# Mutations in a minibinder against thymidylate kinase

The target was thymidylate kinase from Gammaproteobacteria.

Target sequence: MDLMHAQAEFEAGHLTGAAAEPSEKGNGWHLLFHTPTGKIEMLTDHSGHERLYHTLKQVTEVGRDIGFESIRVEEHF

Starting binder: LPRFLPPEFASLIDLEAIRVGGRRAVRGDFSRMSDDQVRDMMRQVLKSPDAAFAYMFSEDTAVIIERRPGQ

Computed backbone of the complex, before any changes:
Amino acid sequence: MDLMHAQAEFEAGHLTGAAAEPSEKGNGWHLLFHTPTGKIEMLTDHSGHERLYHTLKQVTEVGRDIGFESIRVEEHF
Amino acid sequence: LPRFLPPEFASLIDLEAIRVGGRRAVRGDFSRMSDDQVRDMMRQVLKSPDAAFAYMFSEDTAVIIERRPGQ
């Protein structure tokens, strides 16, 4: 989902949490969203392509802009 | 200094010992760390058997929750 959809889903109470996951192929971070069903959604650009942030500080700021008070850091390495 | 925090970062981080849901935790301010230093620290924290979870609350503030022995 893109940023606008993530903001709408958060305001609707459809997102239970957010996490930063390190990228497998590059030096950066993806933003992931947890849902009540256990499904994991990824932040994308407007065209549906995966959004990669270069720093943990950047991905944290995006998570807060969506409305999350905090984001979990994942152990995927 | 918590075991999960590499000692080379100790002078760069303002730490506060706290409790979260009955668990020991550390709240840290990382404003003096570069982006690469934060990434390297988080990699070491998340690999440690002494840390259960890490949460970012702002671009410079995180909370790291200690793993209970035997959990």

Every structure and binding outcome here came from computation, not from experiment.

## Step 1: leucine 46 to isoleucine, phenylalanine 53 to glutamate, phenylalanine 57 to isoleucine, glutamate 59 to valine

These mutations came out far behind the starting design in the prediction. Binder Leu46 had rested against target Val73, Glu74 and Glu75, while binder Phe53, Phe57 and Glu59 had met target Arg72, Ser70 and Lys57, respectively. The variant could not be placed reliably, so its contacts offered no explanation.

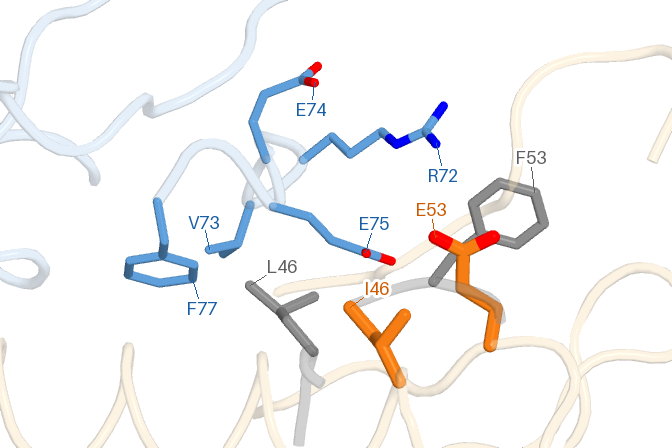
Leucine 46 to isoleucine and phenylalanine 53 to glutamate, overlaid on the earlier pose, with old side chains gray, new ones orange and target residues, including Arg72 and Val73, blue. These views use one predicted model apiece and draw its polar contacts as dashes; the discussion ignores those that don't recur across predictions.

## Step 2: aspartate 35 to isoleucine, alanine 52 to leucine, phenylalanine 57 to leucine, glutamate 59 to aspartate

The prediction put this set far behind the start. Binder Asp35 had formed a salt bridge with target Lys57, which uncharged isoleucine could not supply. That loss may have mattered, but the pose was uncertain and no mutation was isolated.

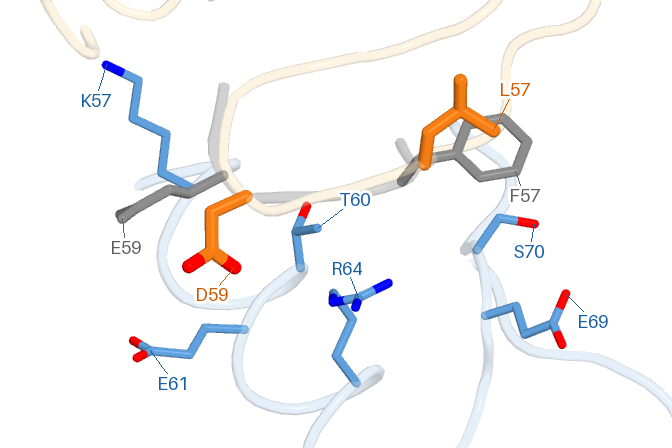
Phenylalanine 57 to leucine and glutamate 59 to aspartate, overlaid on the earlier pose near target Lys57 and Ser70.

## Step 3: proline 6 to valine, arginine 39 to glutamate, methionine 56 to aspartate, serine 58 to aspartate

This variant came out behind, leaving the start as the best design so far. Met56, on the binder's third strand, had lain against target Leu56, Thr60 and Val73. A charge in that largely nonpolar patch was plausibly costly, though no dependable pose emerged to support this.

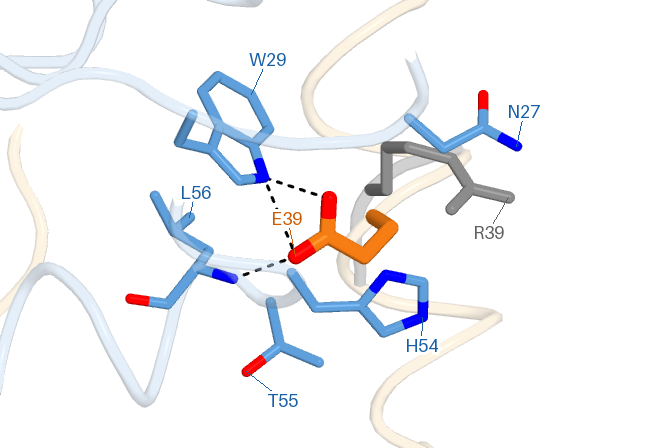
Arginine 39 to glutamate, beside target Asn27 and Trp29.

## Step 4: arginine 39 to aspartate, phenylalanine 53 to glutamate

The pair came out ahead in the prediction and was carried forward. Arg39, on the binder's second helix, had hydrogen-bonded to target Asn27 and touched target Trp29. The shorter Asp39 instead hydrogen-bonded to the target's Trp29 and Leu56 backbone, and touched its Thr55. Binder Glu53 only grazed target Arg72, where phenylalanine had rested.

Elsewhere, binder Met42 reached target Val73, and binder Arg43 reached target Trp29. A short hydrogen-bond acceptor probably suited the target's indole and backbone NH groups, but the gain belonged to the pair.

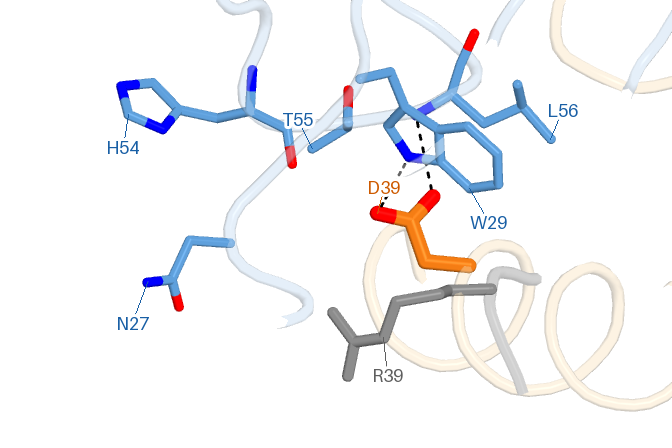
Arginine 39 to aspartate, with target Asn27, Trp29, Thr55 and Leu56.

## Step 5: aspartate 35 to asparagine, leucine 46 to lysine, tyrosine 55 to tryptophan, phenylalanine 57 to isoleucine

Together these fell far behind the step 4 design in the prediction. Binder Leu46 had touched target Trp29 and Val73, nonpolar neighbours that might suit lysine poorly, and binder Asn35 lacked the charge for a salt bridge to target Lys57. Without a trustworthy pose, both explanations remained guesses.

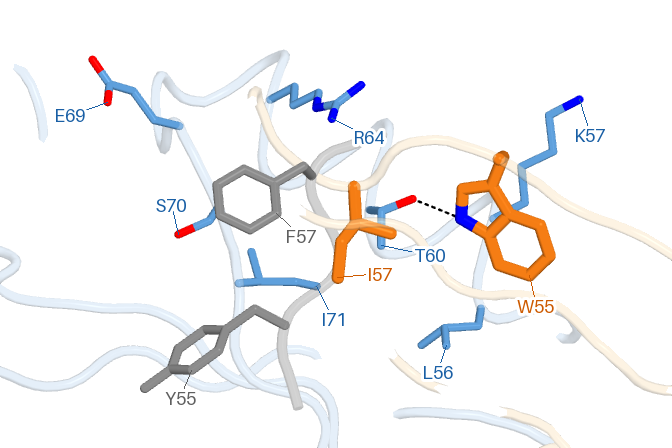
Phenylalanine 57 to isoleucine and tyrosine 55 to tryptophan, with target Arg64, Ser70 and Ile71.

## Step 6: leucine 46 to isoleucine

On its own, this mutation came out ahead in the prediction and was kept. Binder Ile46 retained the contacts with target Val73, Glu74 and Glu75, and exchanged target Trp29 for Pro22. Isoleucine branches closer to the backbone, a shape that apparently fitted this patch better. The same mutation had been part of the losing set in step 1, showing how a group can hide a useful member.

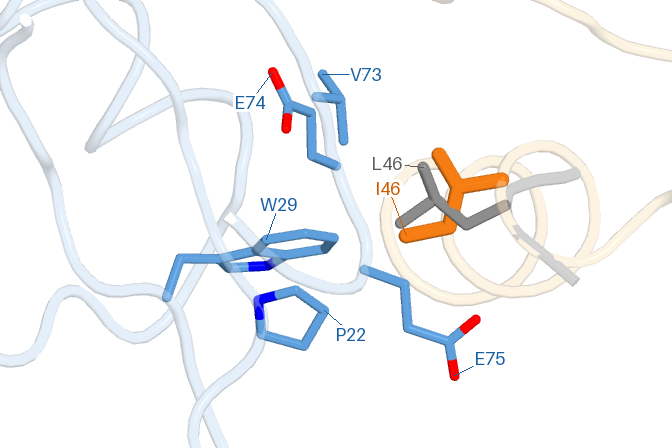
Leucine 46 to isoleucine, among target Pro22, Trp29 and Val73.

## Step 7: aspartate 35 to tyrosine, valine 38 to leucine, lysine 47 to isoleucine, glutamate 53 to aspartate

In the prediction, this set finished far behind the best design so far. Binder Asp35 and Val38 had both met target Lys57, while binder Lys47 and Glu53 had lain beside the oppositely charged target Glu75 and Arg72. Crowding or poorer charge pairing could have contributed, but the variant had no reliable placement.

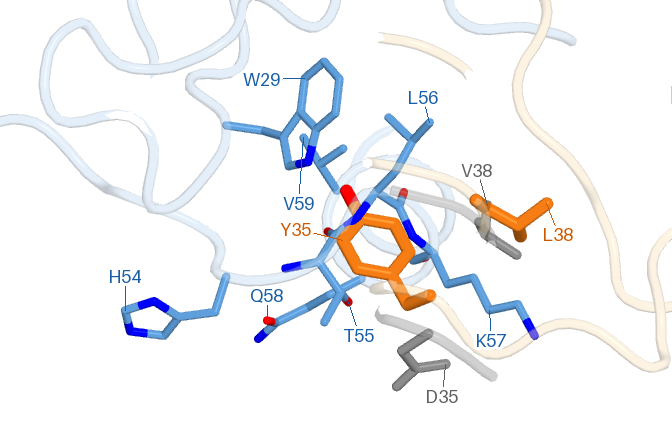
Aspartate 35 to tyrosine and valine 38 to leucine, overlaid on the earlier pose near target Thr55 and Lys57.

## Step 8: aspartate 39 to phenylalanine, methionine 56 to phenylalanine

The two phenylalanines came out far behind in the prediction. Binder Phe39 lay against target Pro22, Asn27, Gly28 and Trp29, without aspartate's hydrogen bonds. Binder Phe56 kept the backbone bond to target Ile71 but lost target Thr60, and binder Met33 and Val38 parted from target Lys57. Either ring might have disturbed the fit.

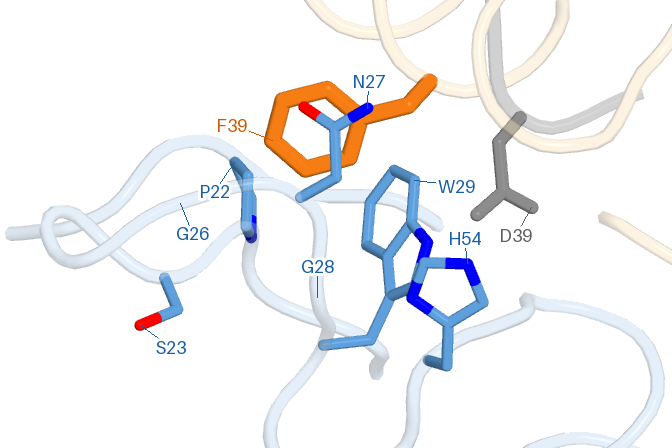
Aspartate 39 to phenylalanine, with target Pro22, Asn27, Gly28 and Trp29.

## Step 9: phenylalanine 57 to threonine, glutamate 59 to threonine

The prediction placed this pair ahead, and both mutations joined the best design so far. Glu59, in a binder loop, had sat close to the like-charged target Glu61. Neutral Thr59 touched both Lys57 and Glu61 of the target, plausibly relieving repulsion.

Binder Thr57 lost contact with target Ser70 but kept its backbone hydrogen bond to target Arg64, which required no aromatic ring. Binder Met56 also regained target Val73. Neither threonine was tested alone.

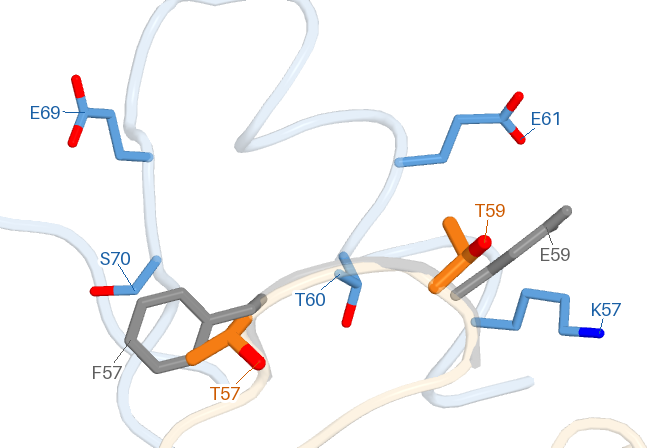
Glutamate 59 to threonine and phenylalanine 57 to threonine, with target Lys57, Glu61 and Ser70.

## Step 10: isoleucine 46 to asparagine, tyrosine 55 to glutamine

These mutations landed far behind the step 9 design in the prediction. Binder Asn46 still touched target Val73 but lost the target's Pro22, Glu74 and Glu75. Binder Gln55 stayed against target Arg72, as tyrosine had. The contacts therefore pointed to lost nonpolar packing at position 46 as the likelier cause.

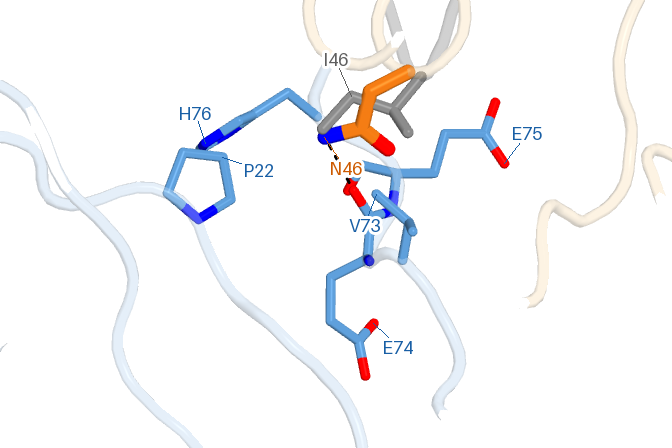
Isoleucine 46 to asparagine, with target Pro22, Val73, Glu74 and Glu75.

## Step 11: methionine 42 to leucine

This mutation came out about level in the prediction and was not adopted. Binder Leu42 met target Leu56 and Val73 just as methionine had, although binder Thr59 lost touch with target Lys57. The hydrophobic patch seemed to accept either of these similarly sized side chains.

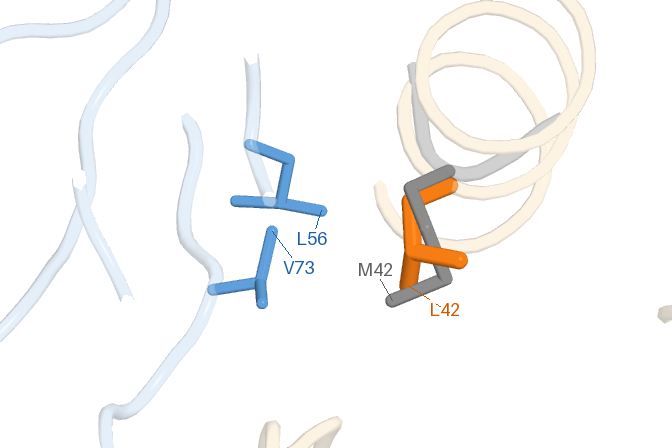
Methionine 42 to leucine, beside target Leu56 and Val73.

## Step 12: aspartate 35 to asparagine, aspartate 39 to tyrosine, arginine 43 to tyrosine, alanine 52 to glutamate

The prediction left this variant far behind. Binder Asp39 and Arg43 had both touched target Trp29, with the arginine also hydrogen-bonding to the backbone of target Gly28. Replacing both may have disrupted that region, but the pose was too uncertain to tell.

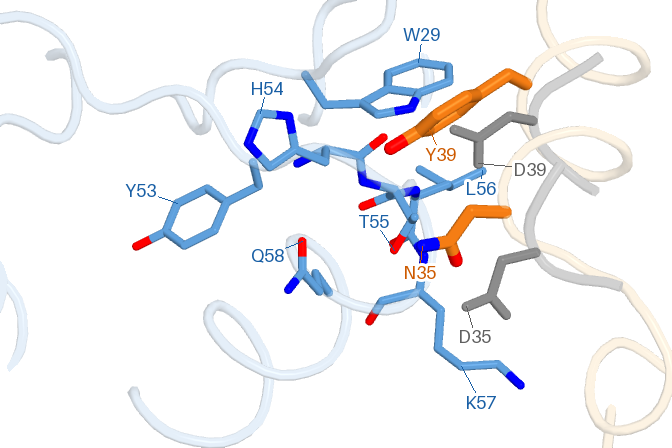
Aspartate 39 to tyrosine and aspartate 35 to asparagine, overlaid on the earlier pose near target Trp29 and Thr55.

## Step 13: aspartate 39 to tryptophan, alanine 54 to phenylalanine

This pair came out far behind in the prediction. Binder Trp39 spread over target Pro22 and Gly26 through Trp29, giving up aspartate's hydrogen bonds, and binder Arg43 lost target Gly28 and Trp29. Binder Phe54 kept its backbone bond to target Val73 and now leaned on that residue, while binder Met42 lost it. The large rings may have displaced their neighbours. New salt bridges from binder Lys47 and Glu53 to target Glu75 and Arg72 were evidently not enough to compensate.

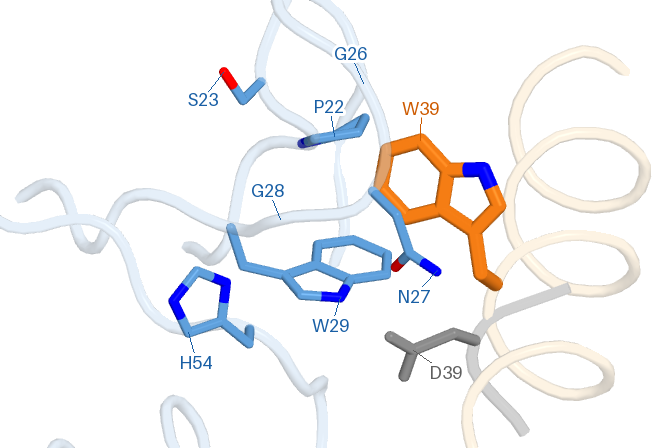
Aspartate 39 to tryptophan, with target Pro22 and Gly26 through Trp29.

## Step 14: aspartate 39 to tyrosine, lysine 47 to histidine

The predicted result was roughly a tie, so the step 9 design stayed. Binder Tyr39 lost aspartate's hydrogen bonds but made one to the backbone of target Ser23, and binder His47 added one to target Glu75. These may have offset the losses. An aromatic residue at position 39 was thus tolerable here, perhaps because it found a polar partner, as phenylalanine and tryptophan had not.

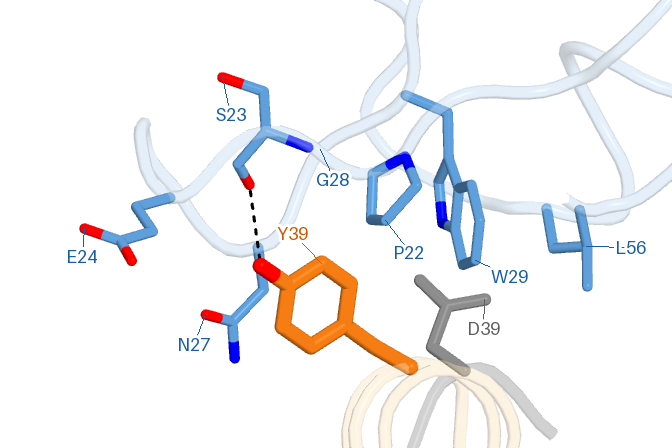
Aspartate 39 to tyrosine, with target Pro22, Ser23, Asn27 and Trp29.

## Step 15: aspartate 39 to isoleucine, methionine 42 to valine

With these mutations the design dropped far behind in the prediction. No credible pose was found. On chemical grounds, binder Ile39 could not make side-chain hydrogen bonds, and binder Val42 may have been too short to reach target Leu56 and Val73.

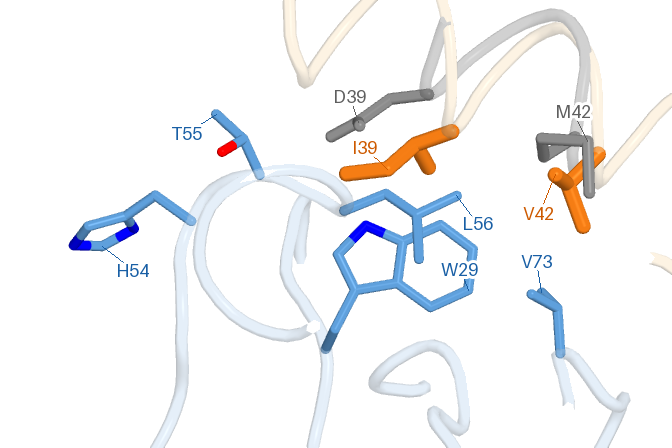
Aspartate 39 to isoleucine and methionine 42 to valine, overlaid on the earlier pose near target Trp29, Leu56 and Val73.

## Step 16: methionine 56 to tyrosine, aspartate 60 to methionine

The pair ended far behind the best design so far in the prediction. Binder Tyr56 retained methionine's contacts with target Leu56, Thr60, Ile71 and Val73. Binder Asp60 had only brushed target Lys57, Met60 found no lasting partner, and binder Thr59 lost that lysine too. These modest changes did not explain so large a drop.

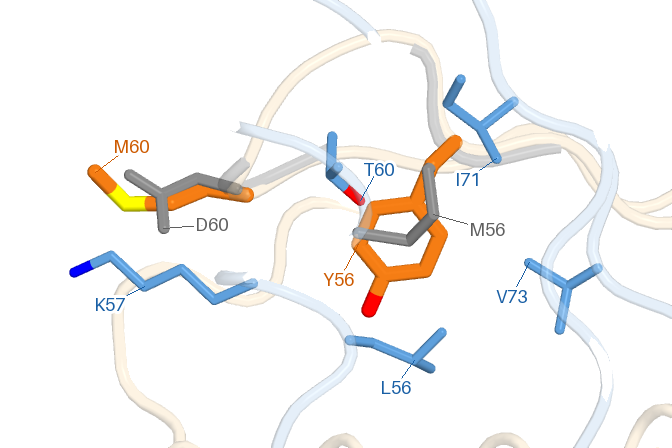
Methionine 56 to tyrosine and aspartate 60 to methionine, with target Leu56, Lys57, Thr60 and Val73.

## Step 17: glycine 28 to valine, phenylalanine 30 to methionine, aspartate 39 to serine, alanine 51 to valine

This set came out ahead in the prediction and was kept. Binder Ser39 preserved the hydrogen bonds to the target's Trp29 and Leu56 backbone, suggesting that a small polar group sufficed without a charge. Binder Val28 and Val51 made no persistent target contact, and binder Met30 only skimmed target Lys57.

Binder Asp35 and Val38 regained that lysine as Thr59 left it, and binder Arg43 reached target Pro22. The gain could not be assigned to any one mutation.

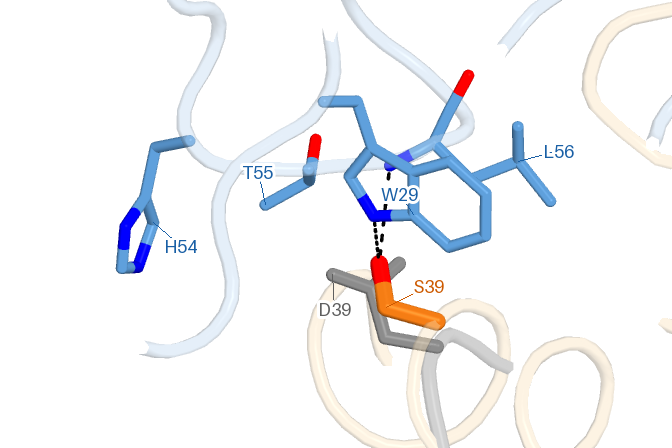
Aspartate 39 to serine, with target Trp29, Thr55 and Leu56.

## The resulting design

The step 17 design was the best overall, far ahead of the start in the prediction and with a confidently modelled interface. Its changed residues were Val28, Met30, Ser39, Ile46, Val51, Glu53, Thr57 and Thr59.

Final binder: LPRFLPPEFASLIDLEAIRVGGRRAVRVDMSRMSDDQVSDMMRQVIKSPDVAEAYMTSTDTAVIIERRPGQ

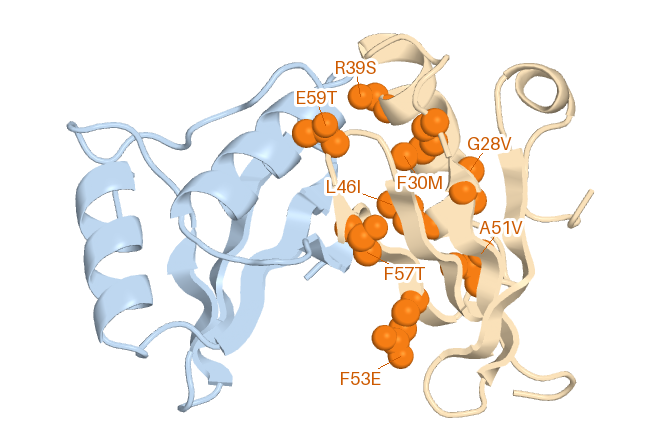
The whole final complex, with the target pale blue, the binder pale orange and side chains that differ from the start as orange spheres.

## What this target wants from a binder

Along the binder's second helix, the predictions favored a small polar residue at position 39, serine or aspartate, hydrogen-bonded to the target's Trp29 and Leu56 backbone. Methionine or leucine served at 42, against target Leu56 and Val73. Isoleucine at 46, against target Pro22 and Val73, was the only gain isolated to one mutation. Binder Arg43 hydrogen-bonded to the target backbone from Gly26 to Gly28 in the final model.

The binder's third strand paired with the target through backbone bonds from Ala54 and Met56 to target Val73 and Ile71, and the leading designs all kept those side chains. Threonines at binder positions 57 and 59 were favored together, leaving a neutral residue beside target Glu61. Binder Asp35 and Asp60 stayed acidic beside target Lys57.

The predictions argued against lysine or asparagine at binder position 46, aspartate or aromatic rings at 56, and phenylalanine, tryptophan, isoleucine or glutamate at 39, where tyrosine drew level in one pairing. All of these came with other mutations, so they remained cautions rather than isolated effects.